A two-helix minibinder against a DNA packaging protein from Escherichia coli

The starting design was a 93-residue minibinder that laid two helices along a largely helical surface of a DNA packaging protein from Escherichia coli. All structures described here were modeled, and every effect on binding should be read as a prediction drawn from them.

Target sequence: MEVNKKQLADIFGASIRTIQNWQEQGMPVLRGGGKGNEVLYDSAAVIKWYAERDAEIENEKLRREVEELRQASETDLQPPALRHG

Starting design: MSNEERKRMLQETLEDIREIVAGLFKRIDFLKRILRRVIERFREMLRKGLASEKEKAMNSALIATLNAMINSTRAEIEGLVEIMQETKAEKAQ

On the binder's first helix, Phe25 sat against target Phe12, Ile47 and Tyr50, while binder Ile39, Phe42 and Leu46 gathered around target Leu69. On the second helix, Val81 and Met84 covered target Ala44 and Ile47. Salt bridges accompanied these nonpolar contacts: binder Lys32 and Arg74 paired with target Asp54, and binder Arg36 and Arg43 with target Glu65. Each mutant was made from, and compared with, the running best, initially this design.

The first mutant carried leucine in place of Glu15, tryptophan in place of Arg36 and glutamine in place of Met84. It was predicted to bind worse. The tryptophan leaned on target Glu58 but gave up arginine's salt bridge to Glu65, and the polar glutamine lost methionine's contact with target Ala44 and Ile47. Binder Leu15 found no steady partner. Either loss could have contributed.

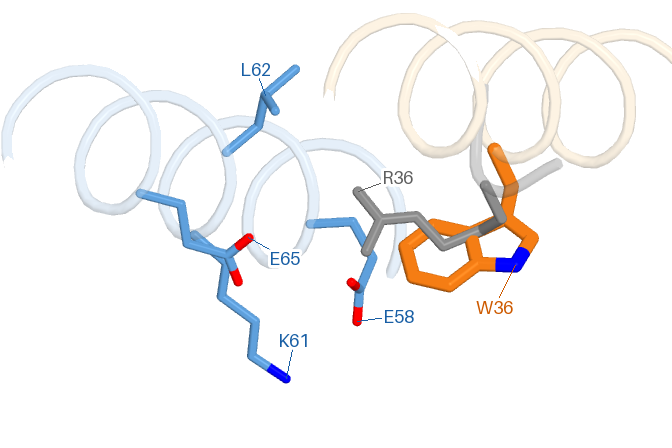
Tryptophan in place of Arg36 near target Glu58, Lys61 and Glu65, with the old side chain gray, the new one orange and target residues blue. Throughout, dashed lines are the polar contacts of just the one model drawn; the description keeps to bonds found in a majority of the models.

With glutamine in place of Phe25, computed binding went down sharply. The phenyl ring had rested among target Phe12, Ile47 and Tyr50, and the mutant could not be placed reliably on the target. A polar amide probably suited this hydrophobic patch poorly.

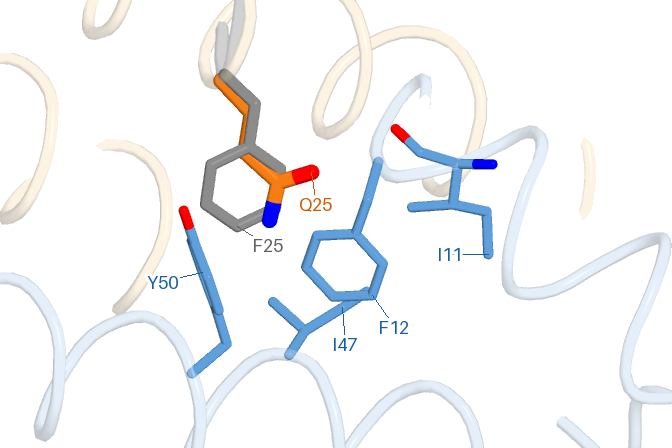
Glutamine in place of Phe25, overlaid on the earlier pose beside target Phe12, Ile47 and Tyr50.

Asparagine in place of Arg74, together with valine in place of Met84, was predicted to be strongly deleterious. No dependable binding arrangement emerged. Both mutations shortened side chains on the second helix, plausibly withdrawing one from target Asp54 and Ala55 and the other from target Ala44 and Ile47.

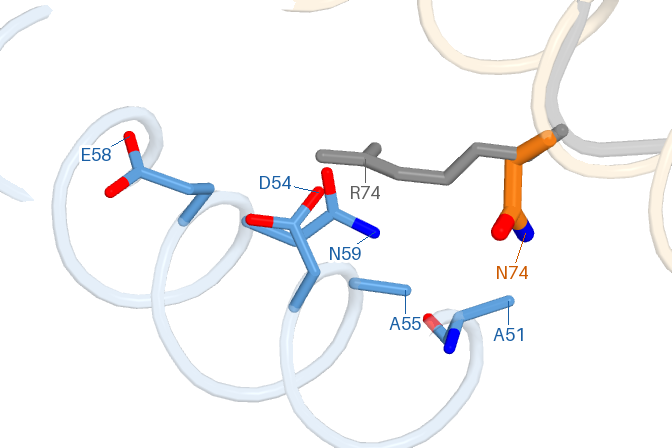
Asparagine in place of Arg74, overlaid on the earlier pose near target Asp54 and Ala55.

Valine in place of Phe25 left computed binding about the same and was not kept. Valine still touched target Phe12 and Tyr50, though no longer Ile47. Set beside the glutamine result, this suggested that nonpolar character mattered more here than an aromatic ring.

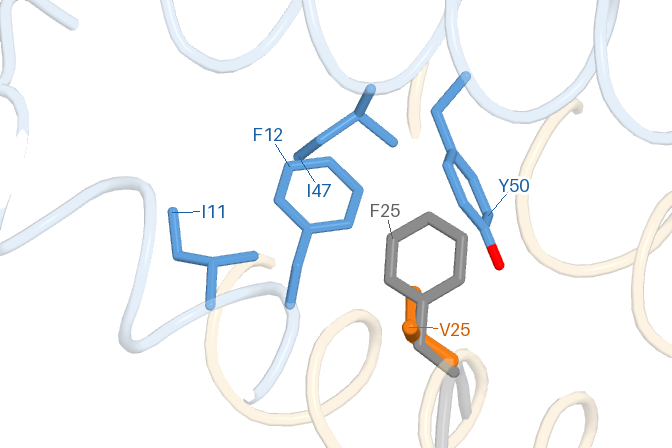
Valine in place of Phe25, with target Ile11, Phe12, Ile47 and Tyr50.

Another mutant combined methionine in place of Leu14, isoleucine in place of Arg74 and tryptophan in place of Val81. It was predicted to bind far worse, and its position on the target was uncertain. Binder Leu14 had made no steady contact. Isoleucine could not reproduce arginine's reach or charge near target Asp54, and tryptophan may have crowded target Ala44 and Ile47, but the effects could not be separated.

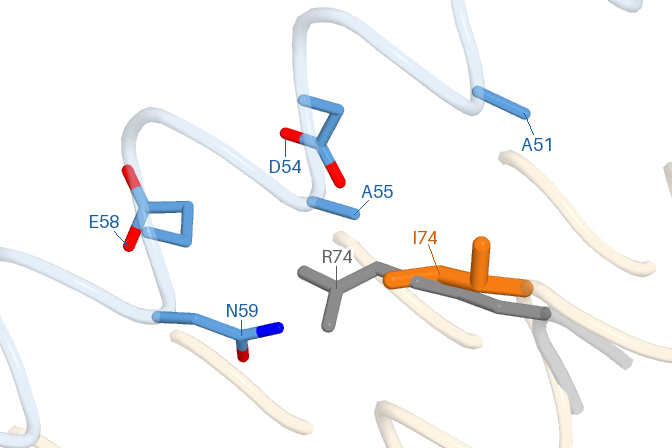
Isoleucine in place of Arg74, superimposed on the earlier pose near target Ala51, Asp54 and Ala55.

Leucine in place of Glu78 sent computed binding up by a large margin. The glutamate, on the second helix, had lacked a stable partner, whereas leucine settled against target Lys48 and Ala51. Alanine's methyl group and lysine's hydrocarbon stem offer a nonpolar surface, so leucine probably extended the patch already covered by binder Val81. This mutant became the running best.

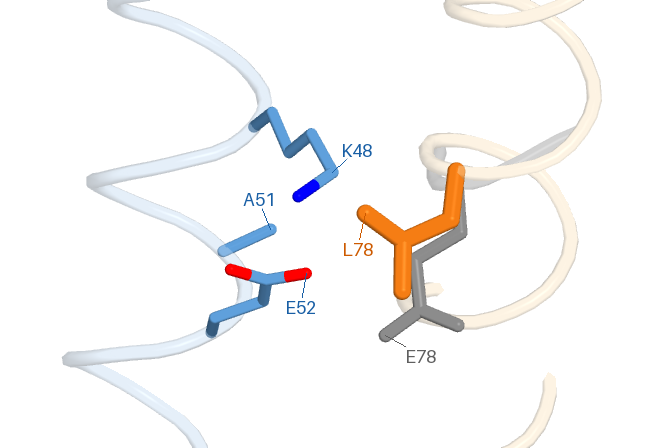
Leucine in place of Glu78, with target Lys48, Ala51 and Glu52.

Isoleucine in place of Gln11, tyrosine in place of Lys32 and isoleucine in place of Asn67 were together predicted to be strongly deleterious. Tyrosine stayed against target Glu58 but lost lysine's salt bridge to Asp54. Binder Ile67 only grazed target Leu62, where asparagine had rested, and binder Ile11 made no lasting contact. The lost charge pair and looser packing were both plausible causes.

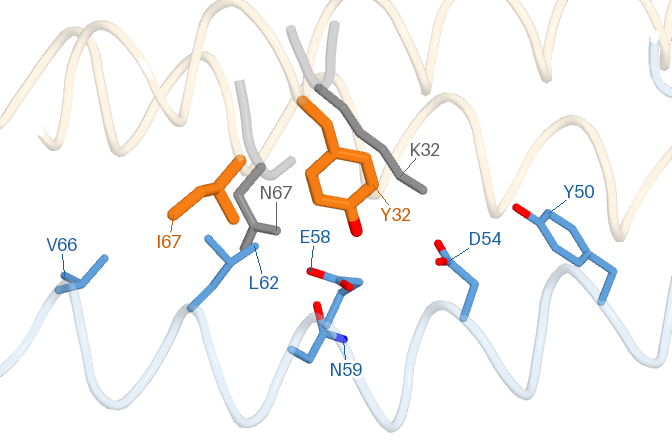
Tyrosine in place of Lys32 and isoleucine in place of Asn67, with target Asp54, Glu58, Leu62 and Val66.

The mutant with histidine in place of Ile39 was predicted to bind much worse. Isoleucine had lain against target Leu69; histidine instead met Leu62 and formed hydrogen bonds to Asn59 and the backbone of Glu58. Binder Leu35, Leu46 and Lys56 each lost a contact. The binder appeared to have shifted along the target helix, at a cost the new hydrogen bonds did not repay.

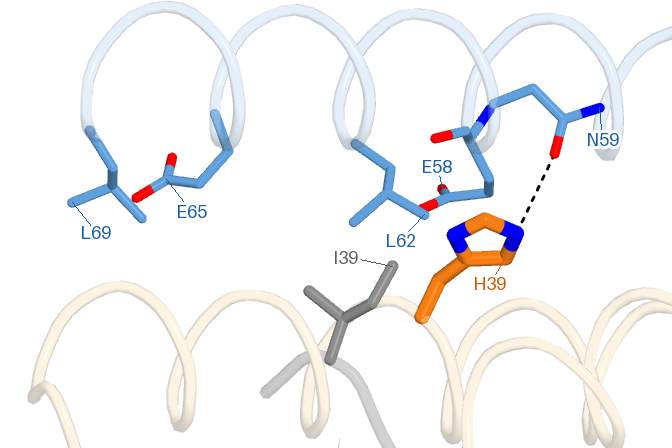
Histidine in place of Ile39, with target Glu58, Asn59, Leu62 and Leu69.

Computed binding went down steeply with glutamate in place of Ile39 and alanine in place of Val81. No trustworthy complex was obtained. The first mutation put a charge where isoleucine had met target Leu69, and the second trimmed a side chain covering target Ala44, Ile47 and Lys48, so two separate nonpolar patches may have weakened at once.

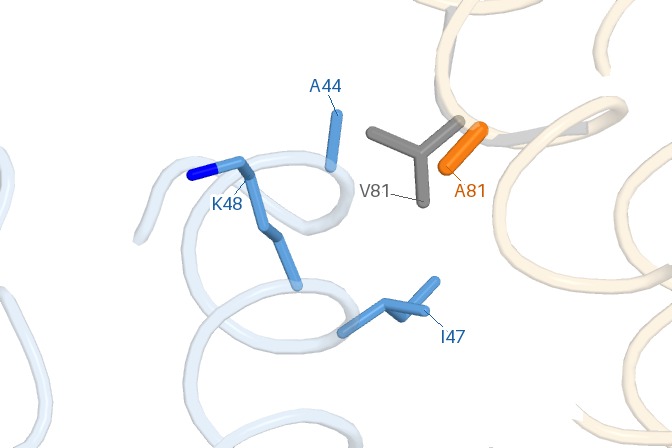
Alanine in place of Val81, overlaid on the earlier pose beside target Ala44, Ile47 and Lys48.

Phenylalanine in place of Arg43, paired with lysine in place of Ile77, was predicted to be highly deleterious. The mutant had no reliable placement. Phenylalanine could not keep arginine's salt bridge to target Glu68, and lysine may have brought an unpaired charge near target Ile47 and Ala51, which isoleucine had lightly brushed.

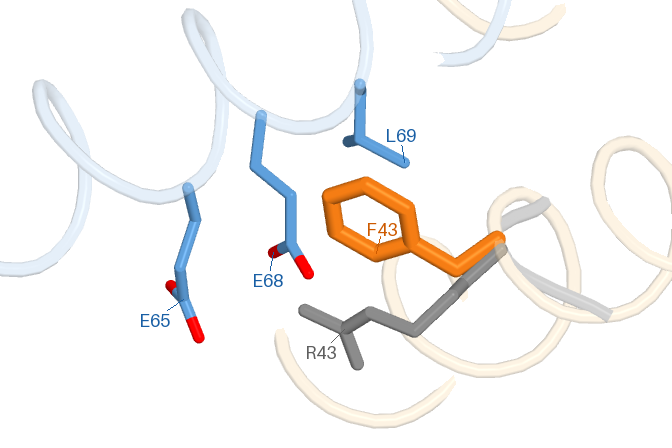
Phenylalanine in place of Arg43, superimposed on the earlier pose near target Glu65, Glu68 and Leu69.

The combination of isoleucine in place of Val21, glutamine in place of Arg36 and glutamate in place of Lys88 was predicted to be neutral. Isoleucine preserved the contact with target Ile47. Glutamine touched nothing steadily, but in this running best the arginine had only sat near the like-charged target Lys61. Glutamate exchanged a salt bridge with target Asp42 for a hydrogen bond to the Met1 backbone, while remaining near the aspartate's negative charge. Gains and losses may have cancelled, and none of the mutations was kept.

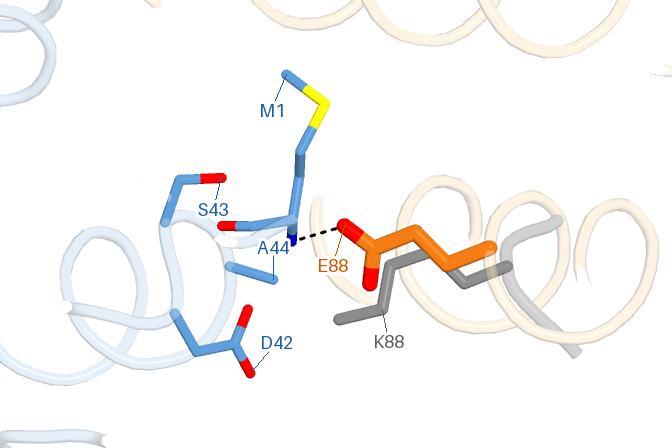
Glutamate in place of Lys88, with target Met1 and Asp42.

Histidine in place of Asn67 made little difference to computed binding. It retained the contact with target Leu62 and added a hydrogen bond to Asn59, which perhaps only replaced one with water. The running best was unchanged.

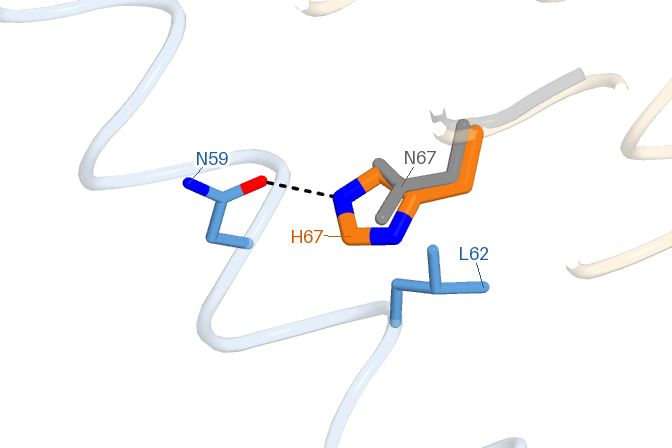
Histidine in place of Asn67, with target Asn59 and Leu62.

With lysine in place of Ala22 and phenylalanine in place of Ser60, the design was predicted to bind better. Alanine had scarcely reached target Ile11; lysine lay along Asp10 and Ile11 and formed a salt bridge with the aspartate. Serine had lacked a steady contact, whereas the phenyl ring spanned target Leu69, Arg70 and Ser73. Both longer side chains reached additional surface, and either could have supplied the gain. Both were carried forward.

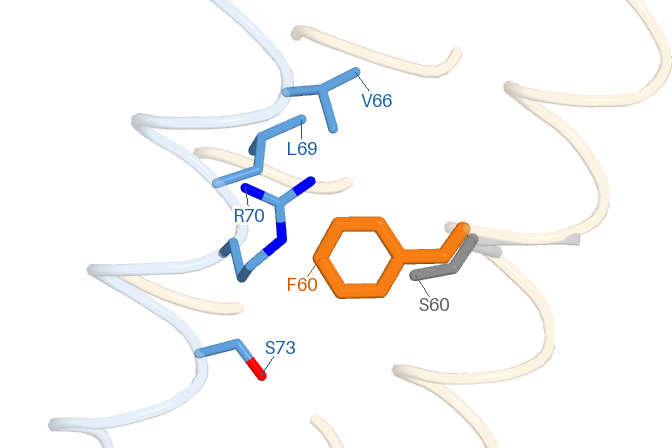
Phenylalanine in place of Ser60, with target Val66, Leu69, Arg70 and Ser73.

The next mutant had leucine in place of Arg18, tyrosine in place of Ile28 and aspartate in place of Lys88. Computed binding went up. Leucine kept arginine's contacts with target Met1 and Ile11, probably a better match for those nonpolar residues. Tyrosine formed a hydrogen bond with target Asp54, which isoleucine had hardly touched, while binder Arg74 gave up its salt bridge there and gained contact with target Ala51. Aspartate traded the bridge to target Asp42 for a hydrogen bond to the Met1 backbone. No single mutation could be credited, and all three entered the running best.

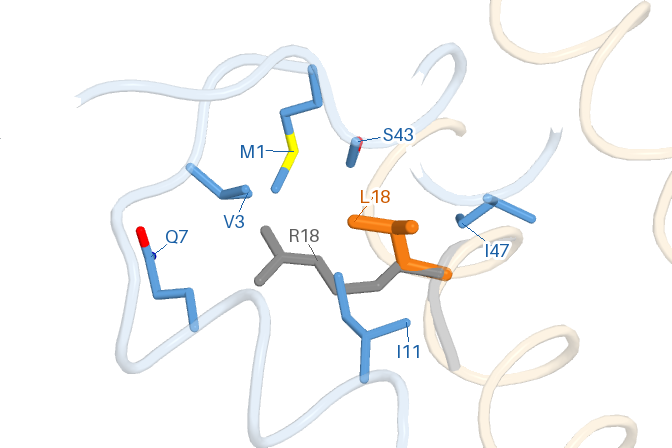
Leucine in place of Arg18, with target Met1, Val3, Ile11 and Ile47.

Phenylalanine in place of Lys22 was predicted to be strongly deleterious. The ring still touched target Ile11 but lost both the packing and the salt bridge at Asp10, and binder Phe25 also parted from target Ile11. Bulk alone apparently could not substitute for a flexible chain with a positive tip.

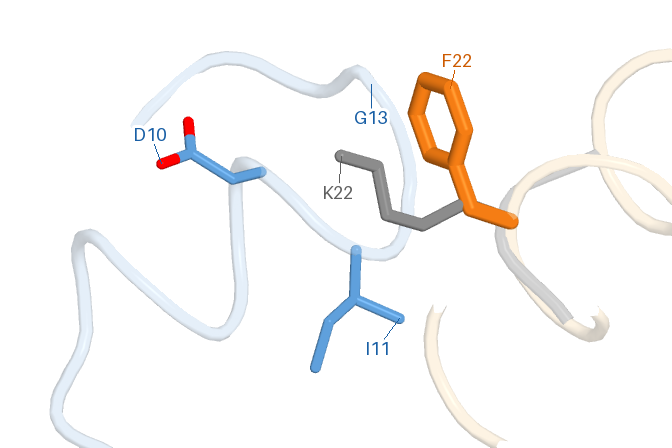
Phenylalanine in place of Lys22, with target Asp10, Ile11 and Gly13.

Glutamate in place of Ile39, this time alone, gave a mutant predicted to bind worse. Isoleucine had contacted target Glu65 and Leu69. Glutamate lost the leucine contact and set its charge beside Glu65, while binder Arg43 lost its bridge to target Glu68. As with histidine, the result pointed to a preference for a nonpolar side chain.

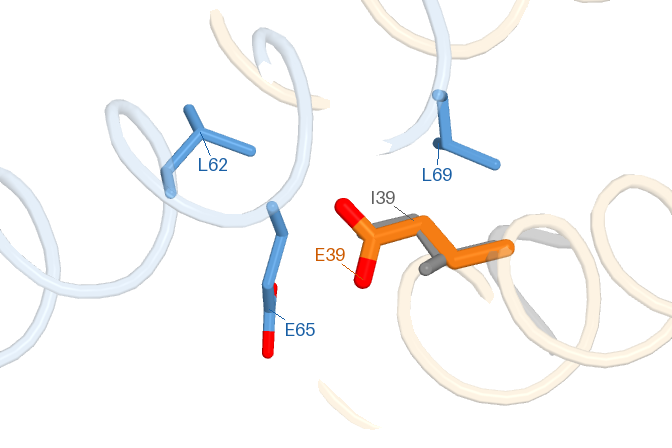
Glutamate in place of Ile39, with target Leu62, Glu65 and Leu69.

Serine in place of Lys32 and glutamine in place of Arg36 drove computed binding far down. Serine no longer reached target Asp54 or Glu58, and glutamine only skimmed target Glu65, with which arginine had paired. Glutamine had been tolerated earlier, which cast suspicion on the loss of lysine, although that earlier mutant had no salt bridge to lose at position 36.

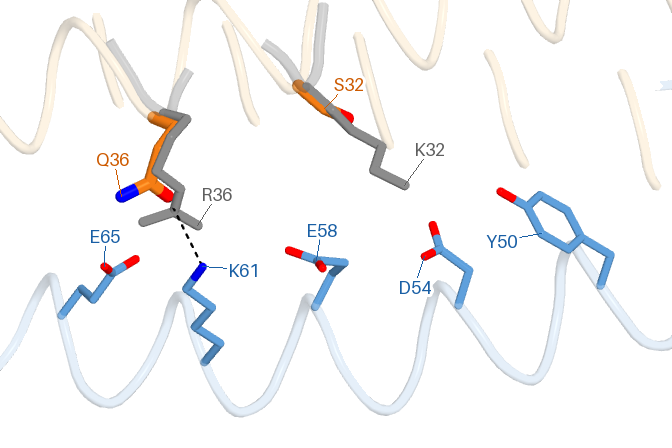
Serine in place of Lys32 and glutamine in place of Arg36, with target Asp54, Glu58, Lys61 and Glu65.

The best design overall carried Leu18, Lys22, Tyr28, Phe60, Leu78 and Asp88. It was predicted to bind far better than the starting design, and its interface was modeled with confidence.

Final design: MSNEERKRMLQETLEDILEIVKGLFKRYDFLKRILRRVIERFREMLRKGLASEKEKAMNFALIATLNAMINSTRAEILGLVEIMQETDAEKAQ

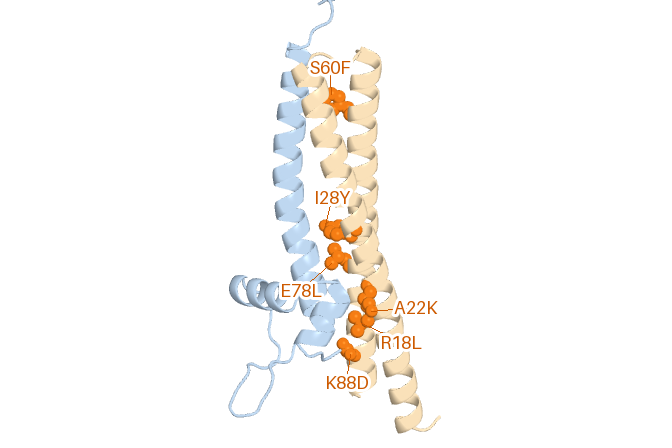
The whole final complex, with the target pale blue, the binder pale orange and side chains that differ from the start as orange spheres.

The predictions favored nonpolar coverage at both ends of the interface. At one end, binder position 25 needed a hydrophobic side chain, phenylalanine or valine, against target Phe12 and Tyr50. Leucine at binder position 78, facing target Lys48 and Ala51, gave the clearest single gain. At the other end, binder Ile39 suited target Leu69. Binder Lys22 was favored beside target Asp10. Evidence from combined mutations also supported binder Leu18, Tyr28 and Phe60, and keeping Lys32, Arg43, Arg74, Val81 and Met84, while positions 21, 67 and 88 tolerated some change.

The predictions argued against polar or charged side chains at binder positions 25 and 39, an aromatic ring in place of Lys22, and stripping positive charge from the face opposite the target's acidic helix. Added hydrogen bonds did not by themselves raise computed binding.